The target was a winged helix-turn-helix domain-containing protein from Clostridium: MARIESHLRREERITKTDNYILSSKNIIIDILAKDIFCMGVKLNLTKKEYEIIKLFMLYKNITLSKEQIFNKVWGSDSESYLETVTESIKNIRRKIKQKDSCNSYINTVYGFGYKWEITNEN

The starting design was a 67-residue minibinder: NLSNMSRPELLRAIEQAKEDLESYAGRAWPALMASGGNDEEATERVVEEFTRRLQVRSDARQAVRRQ

Predicted starting complex, target first:
Amino acid sequence: MARIESHLRREERITKTDNYILSSKNIIIDILAKDIFCMGVKLNLTKKEYEIIKLFMLYKNITLSKEQIFNKVWGSDSESYLETVTESIKNIRRKIKQKDSCNSYINTVYGFGYKWEITNEN
Amino acid sequence: NLSNMSRPELLRAIEQAKEDLESYAGRAWPALMASGGNDEEATERVVEEFTRRLQVRSDARQAVRRQ
């Protein structure tokens, strides 16, 4: 009895682990592998670009300022500059657009920052 | 059953899952786009199936890490 219950409890913990996969329309993230797919094709991302997309997917439909993105991805002690966020967003948009030309995933909220908000471009 | 698999068996399962995932994606999204790509229900089904296959690989990778 105790051994059987212990085995079942172990299996339940494995099946109850956090979801390692996030999705938003045609974008799918495998957190364990640190892979992002768009329309089933793995995106060729830098480590920072991966972290930015993951951040947006955790904060869907919430406007994040450049400072917030920078602090969460680069950290407050980084010697990088805020303009790095803008350039990374530009590269992310280009890489996603190359695979999914029908949808926009990151919107600029002028004066405030960026938001993960899907809009159909058809 | 992942808990009963040896490390070599798990590594083979990971590679097989990767191959299955790539094969599915290579058929599914082109077919979706050929039908116009506007069918949200069809898109959701493709993403859900891709996610299920991706989960198989992720579960096997996690099992290796626990050994």
């Amino acid at each position: 009895m105790a051994r059987i219950e212990s085995h079942l409890r172990r299996e339940e913990r494995i099946t109850k682990t956090d979801n390692y996969i996030l999705s938003s329309k045609n974008i799918i993230i495998d957190i364990l592998a640190k892979d992002i797919f768009c329309m089933g094709v793995k995106l060729n991302l830098t480590k920072k670009e991966y972290e930015i997309i993951k951040l947006f997917m955790l904060y869907k439909n919430i406007t994040l300022s450049k400072e917030q993105i920078f602090n969460k991805v680069w950290g407050s002690d980084s010697e990088s500059y805020l303009e790095t966020v803008t350039e990374s967003i530009k590269n992310i948009r280009r890489k996603i657009k190359q695979k999914d030309s029908c949808n926009s995933y990151i919107n600029t909220v002028y004066g405030f920052g960026y938001k993960w908000e899907i809009t159909n471009e058809n | 059953n992942l808990s009963n698999m040896s490390r070599p068996e798990l590594l083979r399962a990971i590679e097989q899952a990767k191959e299955d995932l790539e094969s599915y994606a290579g058929r599914a999204w082109p077919a979706l786009m050929a039908s116009g790509g506007n069918d949200e229900e069809a898109t959701e089904r493709v993403v859900e199936e891709f996610t299920r296959r991706l989960q198989v690989r992720s579960d096997a990778r996690q099992a290796v890490r626990r050994q």

The site lay mostly on the target's strands and loops, with a hydrophobic patch of I21, I28, F37 and M39 next to an acidic pair, D30 and D35. The binder covered it with two helices, presenting A25, W29 and M33 from the first and V47, F50, T51, L54, Q55, R57 and R61 from the second. All structures and outcomes here were computed, not measured. Each design was made from, and compared with, the best one so far, called the parent sequence.

The first design changed W to M at position 29, E to Y at 40 and Q to F at 55. W29 had hydrogen-bonded to target N26 and lain against target I28, M39 and G40; Q55 had touched target I21, and E40 had no steady partner. Upon these substitutions, the complex was predicted to form far less readily. No reliable pose emerged. Losing the indole, both a broad surface and a hydrogen-bond donor, was a plausible cause.

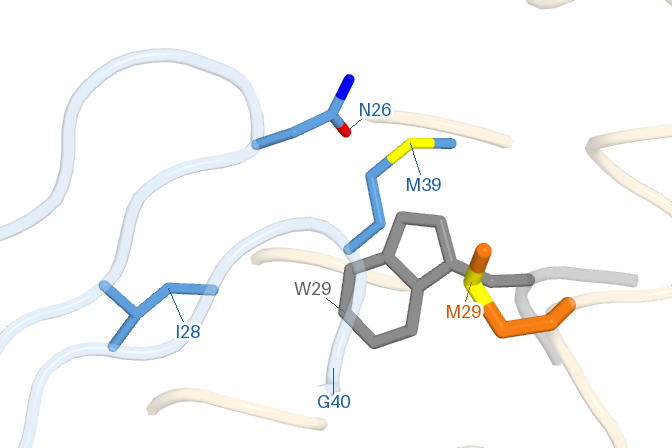
W to M at position 29, laid onto the parent's pose, with the old side chain gray, the new one orange and target N26, I28, M39 and G40 blue. Throughout, dashed lines are the polar contacts of just the one model drawn; the text counts only contacts that most of the models share.

Next came A to Q at position 25 and T to V at 51, which had rested on target G40 and I21, respectively. As for this pair, modelled binding was much looser, with no dependable pose. Alanine against glycine implies a close approach, perhaps too close for glutamine.

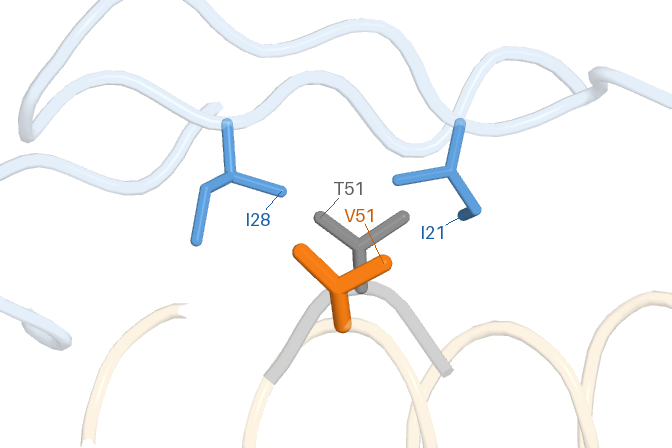
T to V at position 51, beside target I21 and I28.

Another design changed L to Q at position 54, R to L at 57 and Q to H at 62. L54 had contacted target I21, D30 and F37, R57 had formed salt bridges with the acidic pair, and Q62 had grazed target Y20 and L32. With these applied, predicted binding went down sharply. The binder could not be placed confidently, possibly because it had given up both hydrophobic packing and a complementary charge.

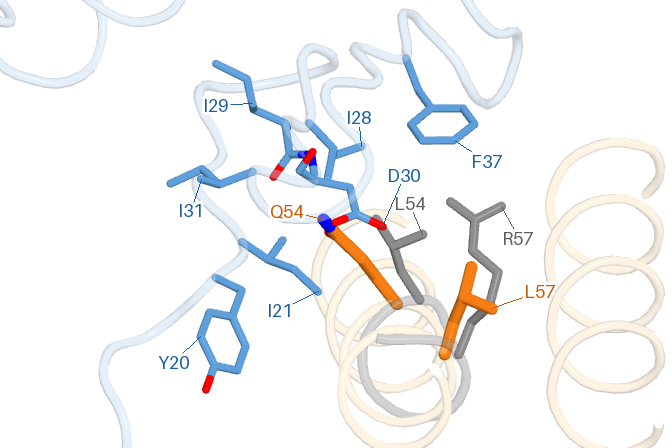
L to Q at position 54 and R to L at 57, laid onto the parent's pose near target I21, D30 and F37.

M to E at position 33 replaced a contact with target M39, while D to S at 59 altered a residue with no steady partner. The computed complex then formed far less readily, and its pose was uncertain. A carboxylate may have been costly beside the target's methionine.

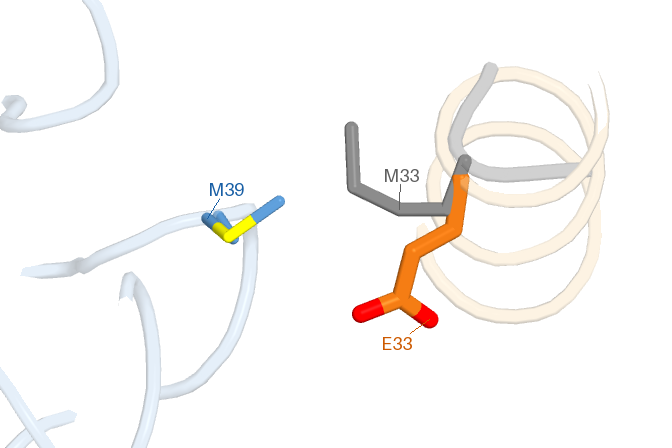
M to E at position 33, laid onto the parent's pose beside target M39.

M to W at position 33, beside target M39, was paired with Q to I at 62, at the fringe of target Y20 and L32. This binder was predicted to hold about as tightly as the parent sequence, which was retained. W33 made no steady contact, whereas I62 settled against target Y20 and L32. A loss and a gain may have cancelled, or neither mattered much.

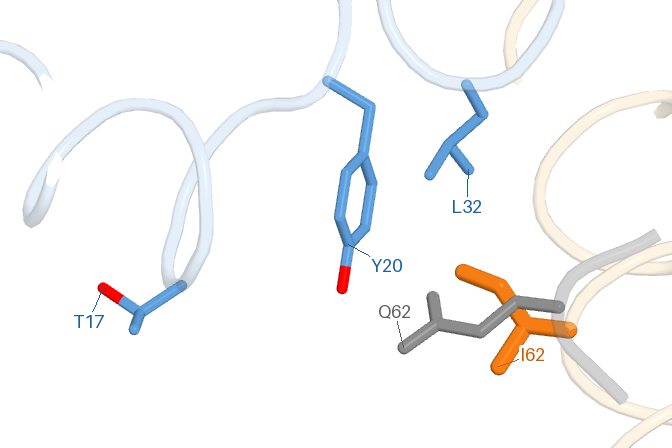
Q to I at position 62, with target T17, Y20 and L32.

Then came Q to R at position 16, which had no steady contact, and Q to R at 55, which had lain on target I21. With both applied, predicted binding went up greatly, and this became the parent sequence. R55 hydrogen-bonded to the backbone of target D18, while binder S58 gained packing and binder D59 a hydrogen bond, both with target Y20. Arginine's reach probably helped secure this end of the second helix. R16 still had no partner, making R55 the likelier contributor, though neither was tested alone.

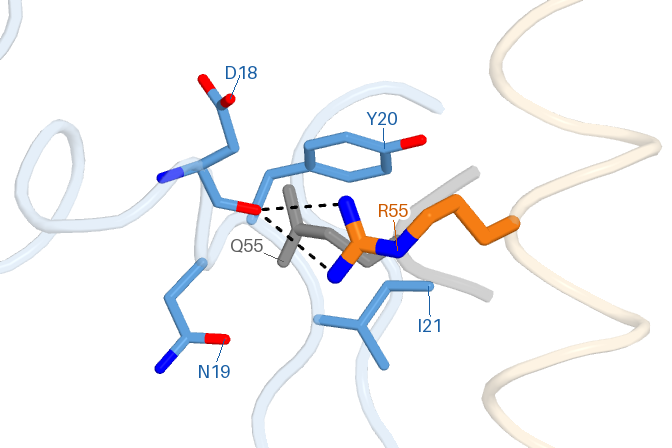
Q to R at position 55, with target D18, N19, Y20 and I21.

T to Y at position 43 and R to T at 55 replaced a light touch on target K25 and N26 and the bond to target D18. Upon these changes, the modelled complex formed less readily. Y43 met target N26 and M39, and binder E40 paired with target K25, but T55 only brushed target I21 and binder W29 left target I28. The gains apparently did not cover the losses.

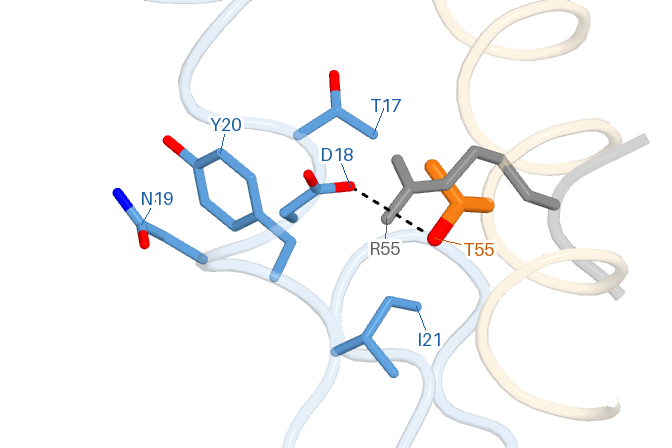
R to T at position 55, with target D18, Y20 and I21.

The next design changed N to H at position 38, L to F at 54 and Q to N at 62. N38, in the binder's loop, had grazed target N120, L54 had sat on target I21, D30 and F37, and Q62 now lacked a steady partner. Here predicted binding was far looser. All three positions kept their contact patterns, but binder R57 lost its salt bridges and binder W29 lost target I28. The bulkier ring may have disturbed how the helices sat.

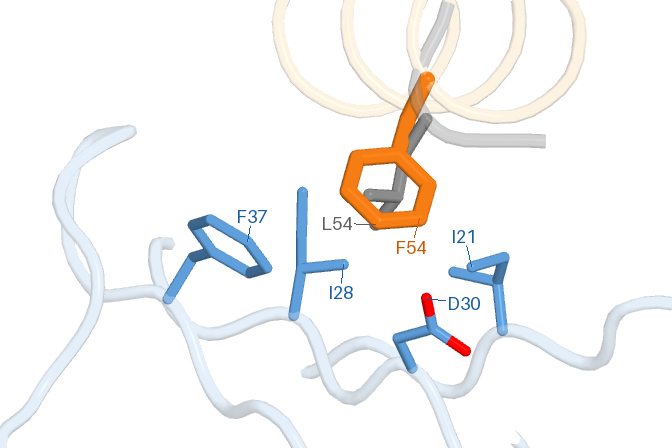
L to F at position 54, among target I21, I28, D30 and F37.

W to T at position 29, R to K at 57 and S to I at 58 came together. W29 had covered the hydrophobic patch, R57 had bridged the acidic pair, and S58 had touched target Y20 and hydrogen-bonded to target D30. With these in place, expected binding fell steeply. The pose shifted, putting T29 on target V41 and I58 on target I21 and L32, while K57 reached only D30 of the pair. Binder A25 and T51 lost their contacts, suggesting that the original seating had lost its anchors.

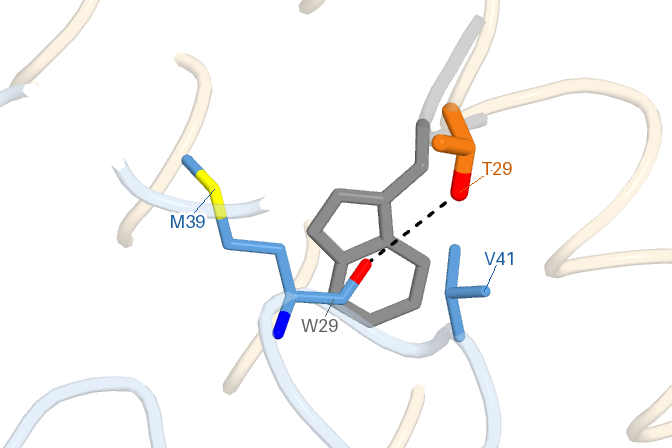
W to T at position 29, with the old binder laid onto the new pose near target M39 and V41.

L to I at position 54 and R to P at 55 altered the residue over target I21, D30 and F37 and the one bonded to target D18. The complex was then predicted to form much less readily. There was no trustworthy pose, and proline, lacking a backbone amide hydrogen, may have distorted the helix.

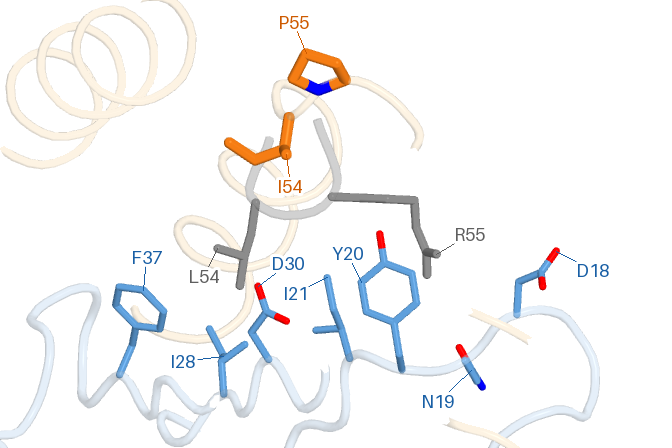
L to I at position 54 and R to P at 55, laid onto the parent's pose near target D18, I21 and F37.

W to I at position 29, R to Y at 57 and Q to E at 62 replaced the indole on the patch, the acidic pair's partner and an unengaged glutamine. For this combination, computed binding was far weaker. The binder took a different pose, with I29 on target I4 and L8 and Y57 on target I14, presumably because it no longer matched the original site.

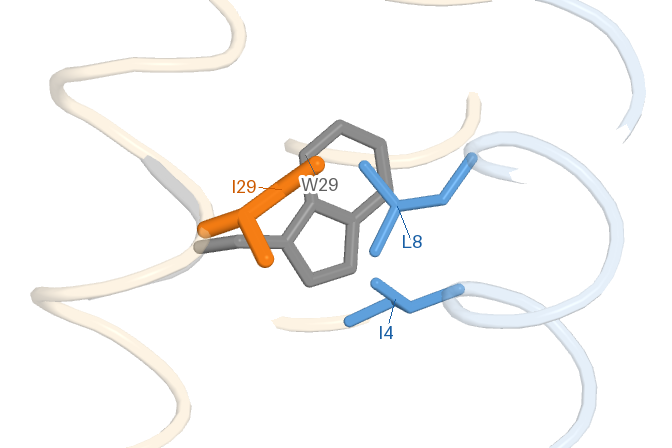
W to I at position 29, with the old binder laid onto the new pose near target I4 and L8.

Another design changed R to Y at position 55, R to Q at 57 and S to Q at 58, which between them had engaged target D18, Y20, D30 and D35. With these applied, predicted binding went down. Y55 lay on target I21, and Q58 touched target I21 and L32 while keeping the hydrogen bond to target D30. However, Q57 found no partner and binder D59 lost its bond to target Y20, so the added packing seemingly could not replace the polar contacts.

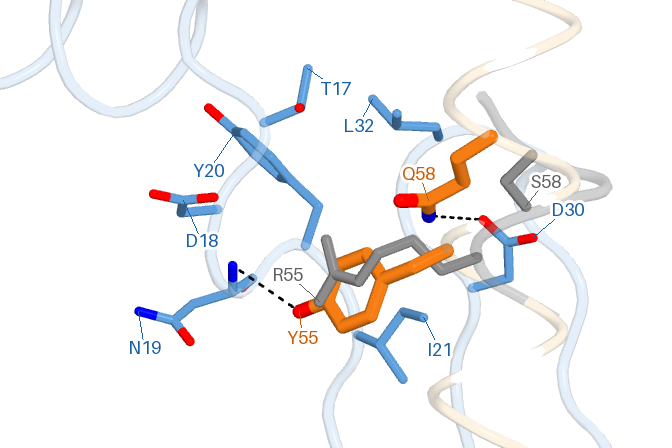
S to Q at position 58 and R to Y at 55, with target Y20, I21, D30 and L32.

A to L at position 25, T to I at 43 and R to M at 66 followed. A25 had rested on target G40, T43 had skimmed target K25 and N26, and R66 had no steady contact. Upon substitution, the modelled complex formed far less readily, without a reliable pose. Crowding at position 25 was again a reasonable suspicion.

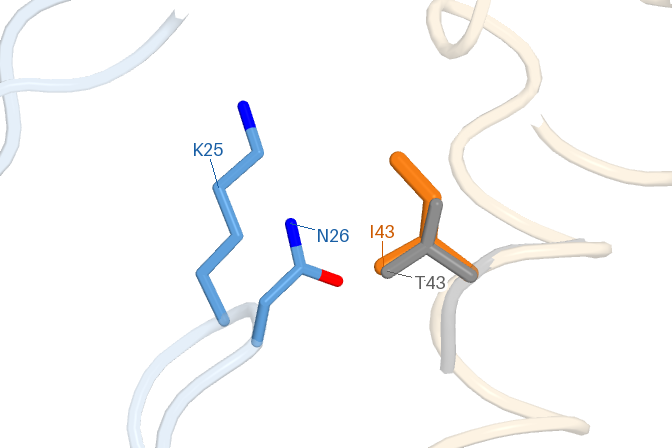
T to I at position 43, laid onto the parent's pose near target K25 and N26.

V to T at position 47 and F to V at 50 changed two residues on target I28, with F50 also covering target F37 and G40. As for this design, predicted binding was much looser, and no pose was convincing. Adding a hydroxyl and removing a ring probably eroded the interface's hydrophobic centre.

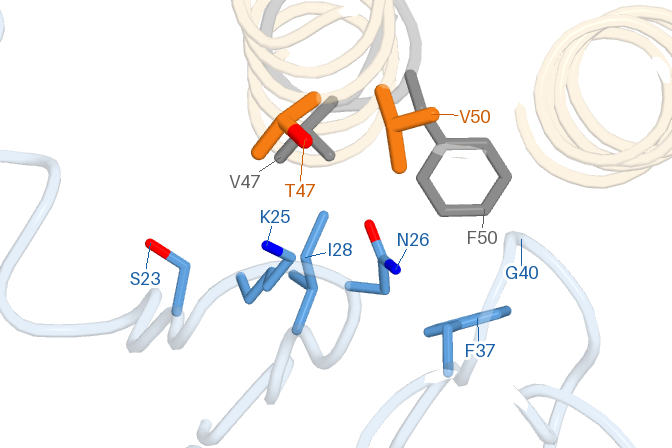
F to V at position 50 and V to T at 47, with target I28, F37 and G40.

Next were R to M at position 55, R to K at 61 and R to H at 66. R55 had bonded to target D18, R61 had touched target A33 and paired with target D35, and R66 was unengaged. With all three replaced, computed binding dropped sharply. The pose was too uncertain to show why, although methionine could not have donated R55's hydrogen bond.

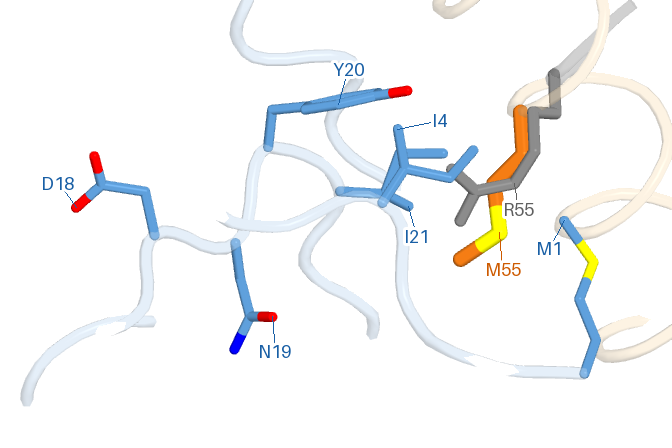
R to M at position 55, with target M1, I4, D18 and I21.

M to I at position 33, T to I at 43 and S to D at 58 altered residues that had met target M39, brushed target K25 and N26, and engaged target Y20 and D30, respectively. Afterwards, the complex was predicted to form less readily. In a different pose, I33 touched target M1 and I4, I43 touched target I4, and D58 had no steady partner. Repulsion from target D30 may have disfavoured aspartate in the original arrangement.

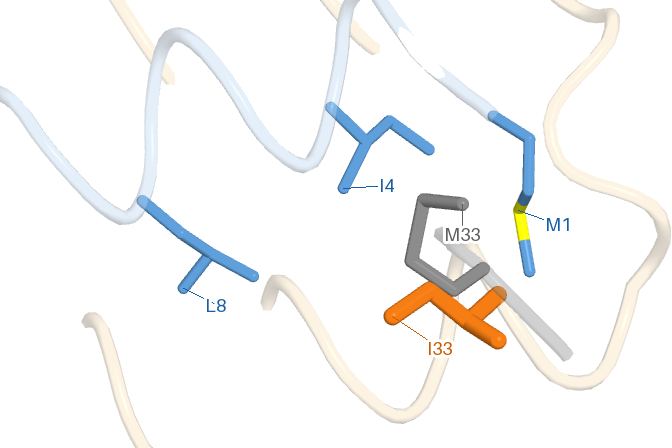
M to I at position 33, with the old binder laid onto the new pose near target M1, I4 and L8.

R to D at position 55, S to V at 58 and R to K at 61 changed the polar partners of target D18, D30 and D35. This binder was expected to hold far more loosely, and it could not be placed with confidence. Reversing the charge near target D18 was one plausible cause.

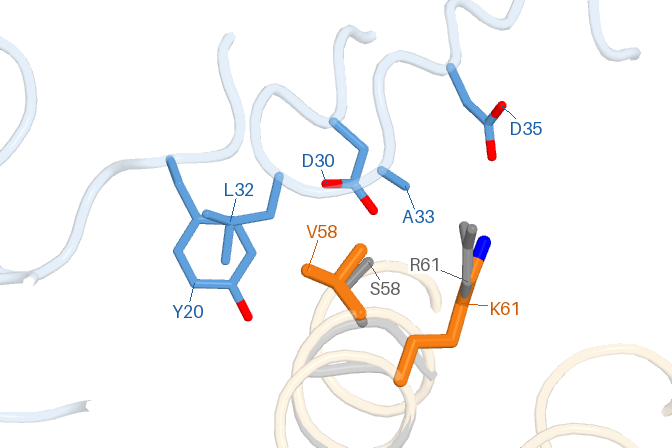
R to K at position 61 and S to V at 58, laid onto the parent's pose near target Y20, D30, A33 and D35.

W to T at position 29 and M to I at 33 replaced two first-helix residues that had shared target M39. With both applied, predicted binding went down greatly. The pose shifted, T29 only skimmed target M39, G40 and V41, and I33 had no steady contact. Since an earlier design had tolerated losing the contact at 33, the missing tryptophan was the likelier cause.

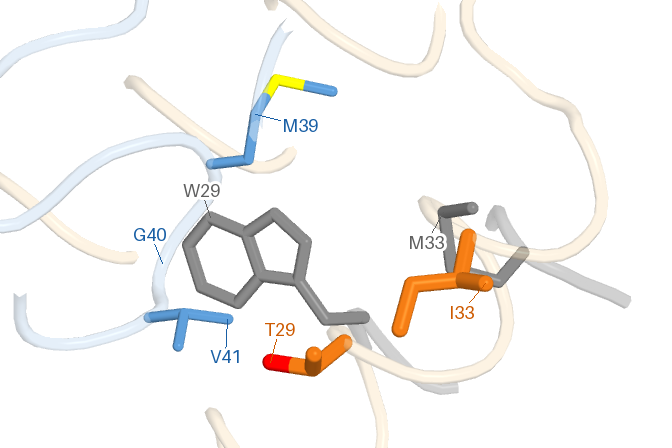
W to T at position 29 and M to I at 33, with the old binder laid onto the new pose near target M39, G40 and V41.

L to M at position 21, S to I at 58 and Q to L at 62 came together. Only S58 had held steady contacts, with target Y20 and D30. Upon these substitutions, the complex was predicted to form more readily, and all three were kept. M21 reached target F37, I58 lay against target Y20, I21 and D30, and L62 covered target Y20 and L32. The broader hydrophobic contact apparently outweighed binder L54 leaving target F37 and the loss of hydrogen bonds from positions 58 and 59. I58 had also appeared in a much poorer design, suggesting that its companions there, T29 and K57, were responsible.

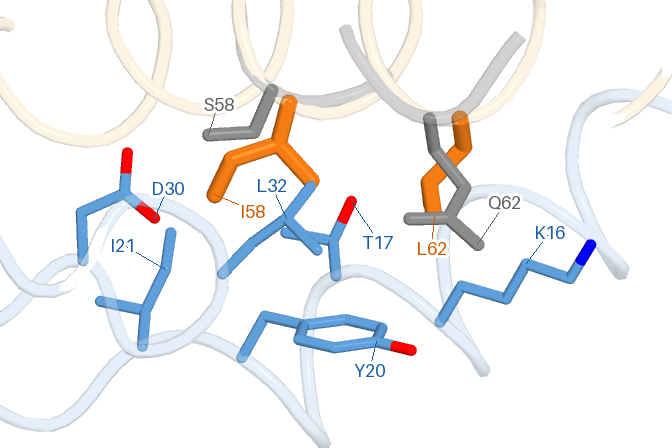
S to I at position 58 and Q to L at 62, with the old binder laid onto the new pose near target Y20, I21, D30 and L32.

That design, carrying R16, M21, R55, I58 and L62, was the best overall, with a confidently modelled interface and far better predicted binding than the start: NLSNMSRPELLRAIERAKEDMESYAGRAWPALMASGGNDEEATERVVEEFTRRLRVRIDARLAVRRQ

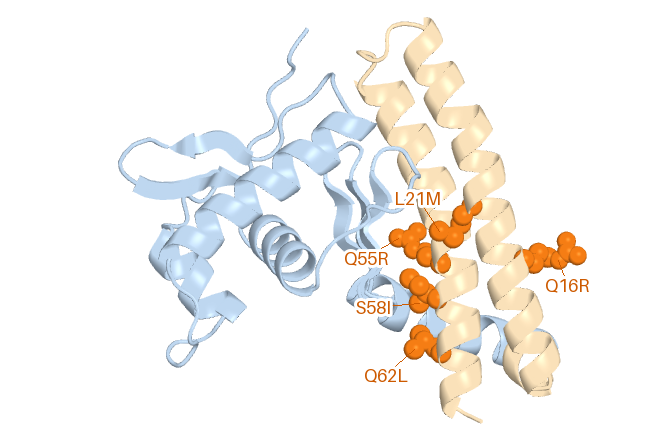
The whole final complex, with the target pale blue, the binder pale orange and side chains that differ from the start as orange spheres.

The predictions favoured a binder with aromatic W29 and F50 on the target's hydrophobic patch, supported by V47, T51 and L54, and a small residue at 25 against target G40. They favoured arginine at 57, facing target D30 and D35, and at 55, although in the final model R55 lay on target I21 instead of bonding to target D18. Hydrophobic side chains at 21, 58 and 62 together added packing on target F37, Y20 and L32. Because substitutions always came in groups, the things to avoid remained inferences: smaller residues at 29 or 50, added bulk at 25 or 54, acids at 33, 55 or 58, proline in the second helix, and loss of the arginine at 55 or 57.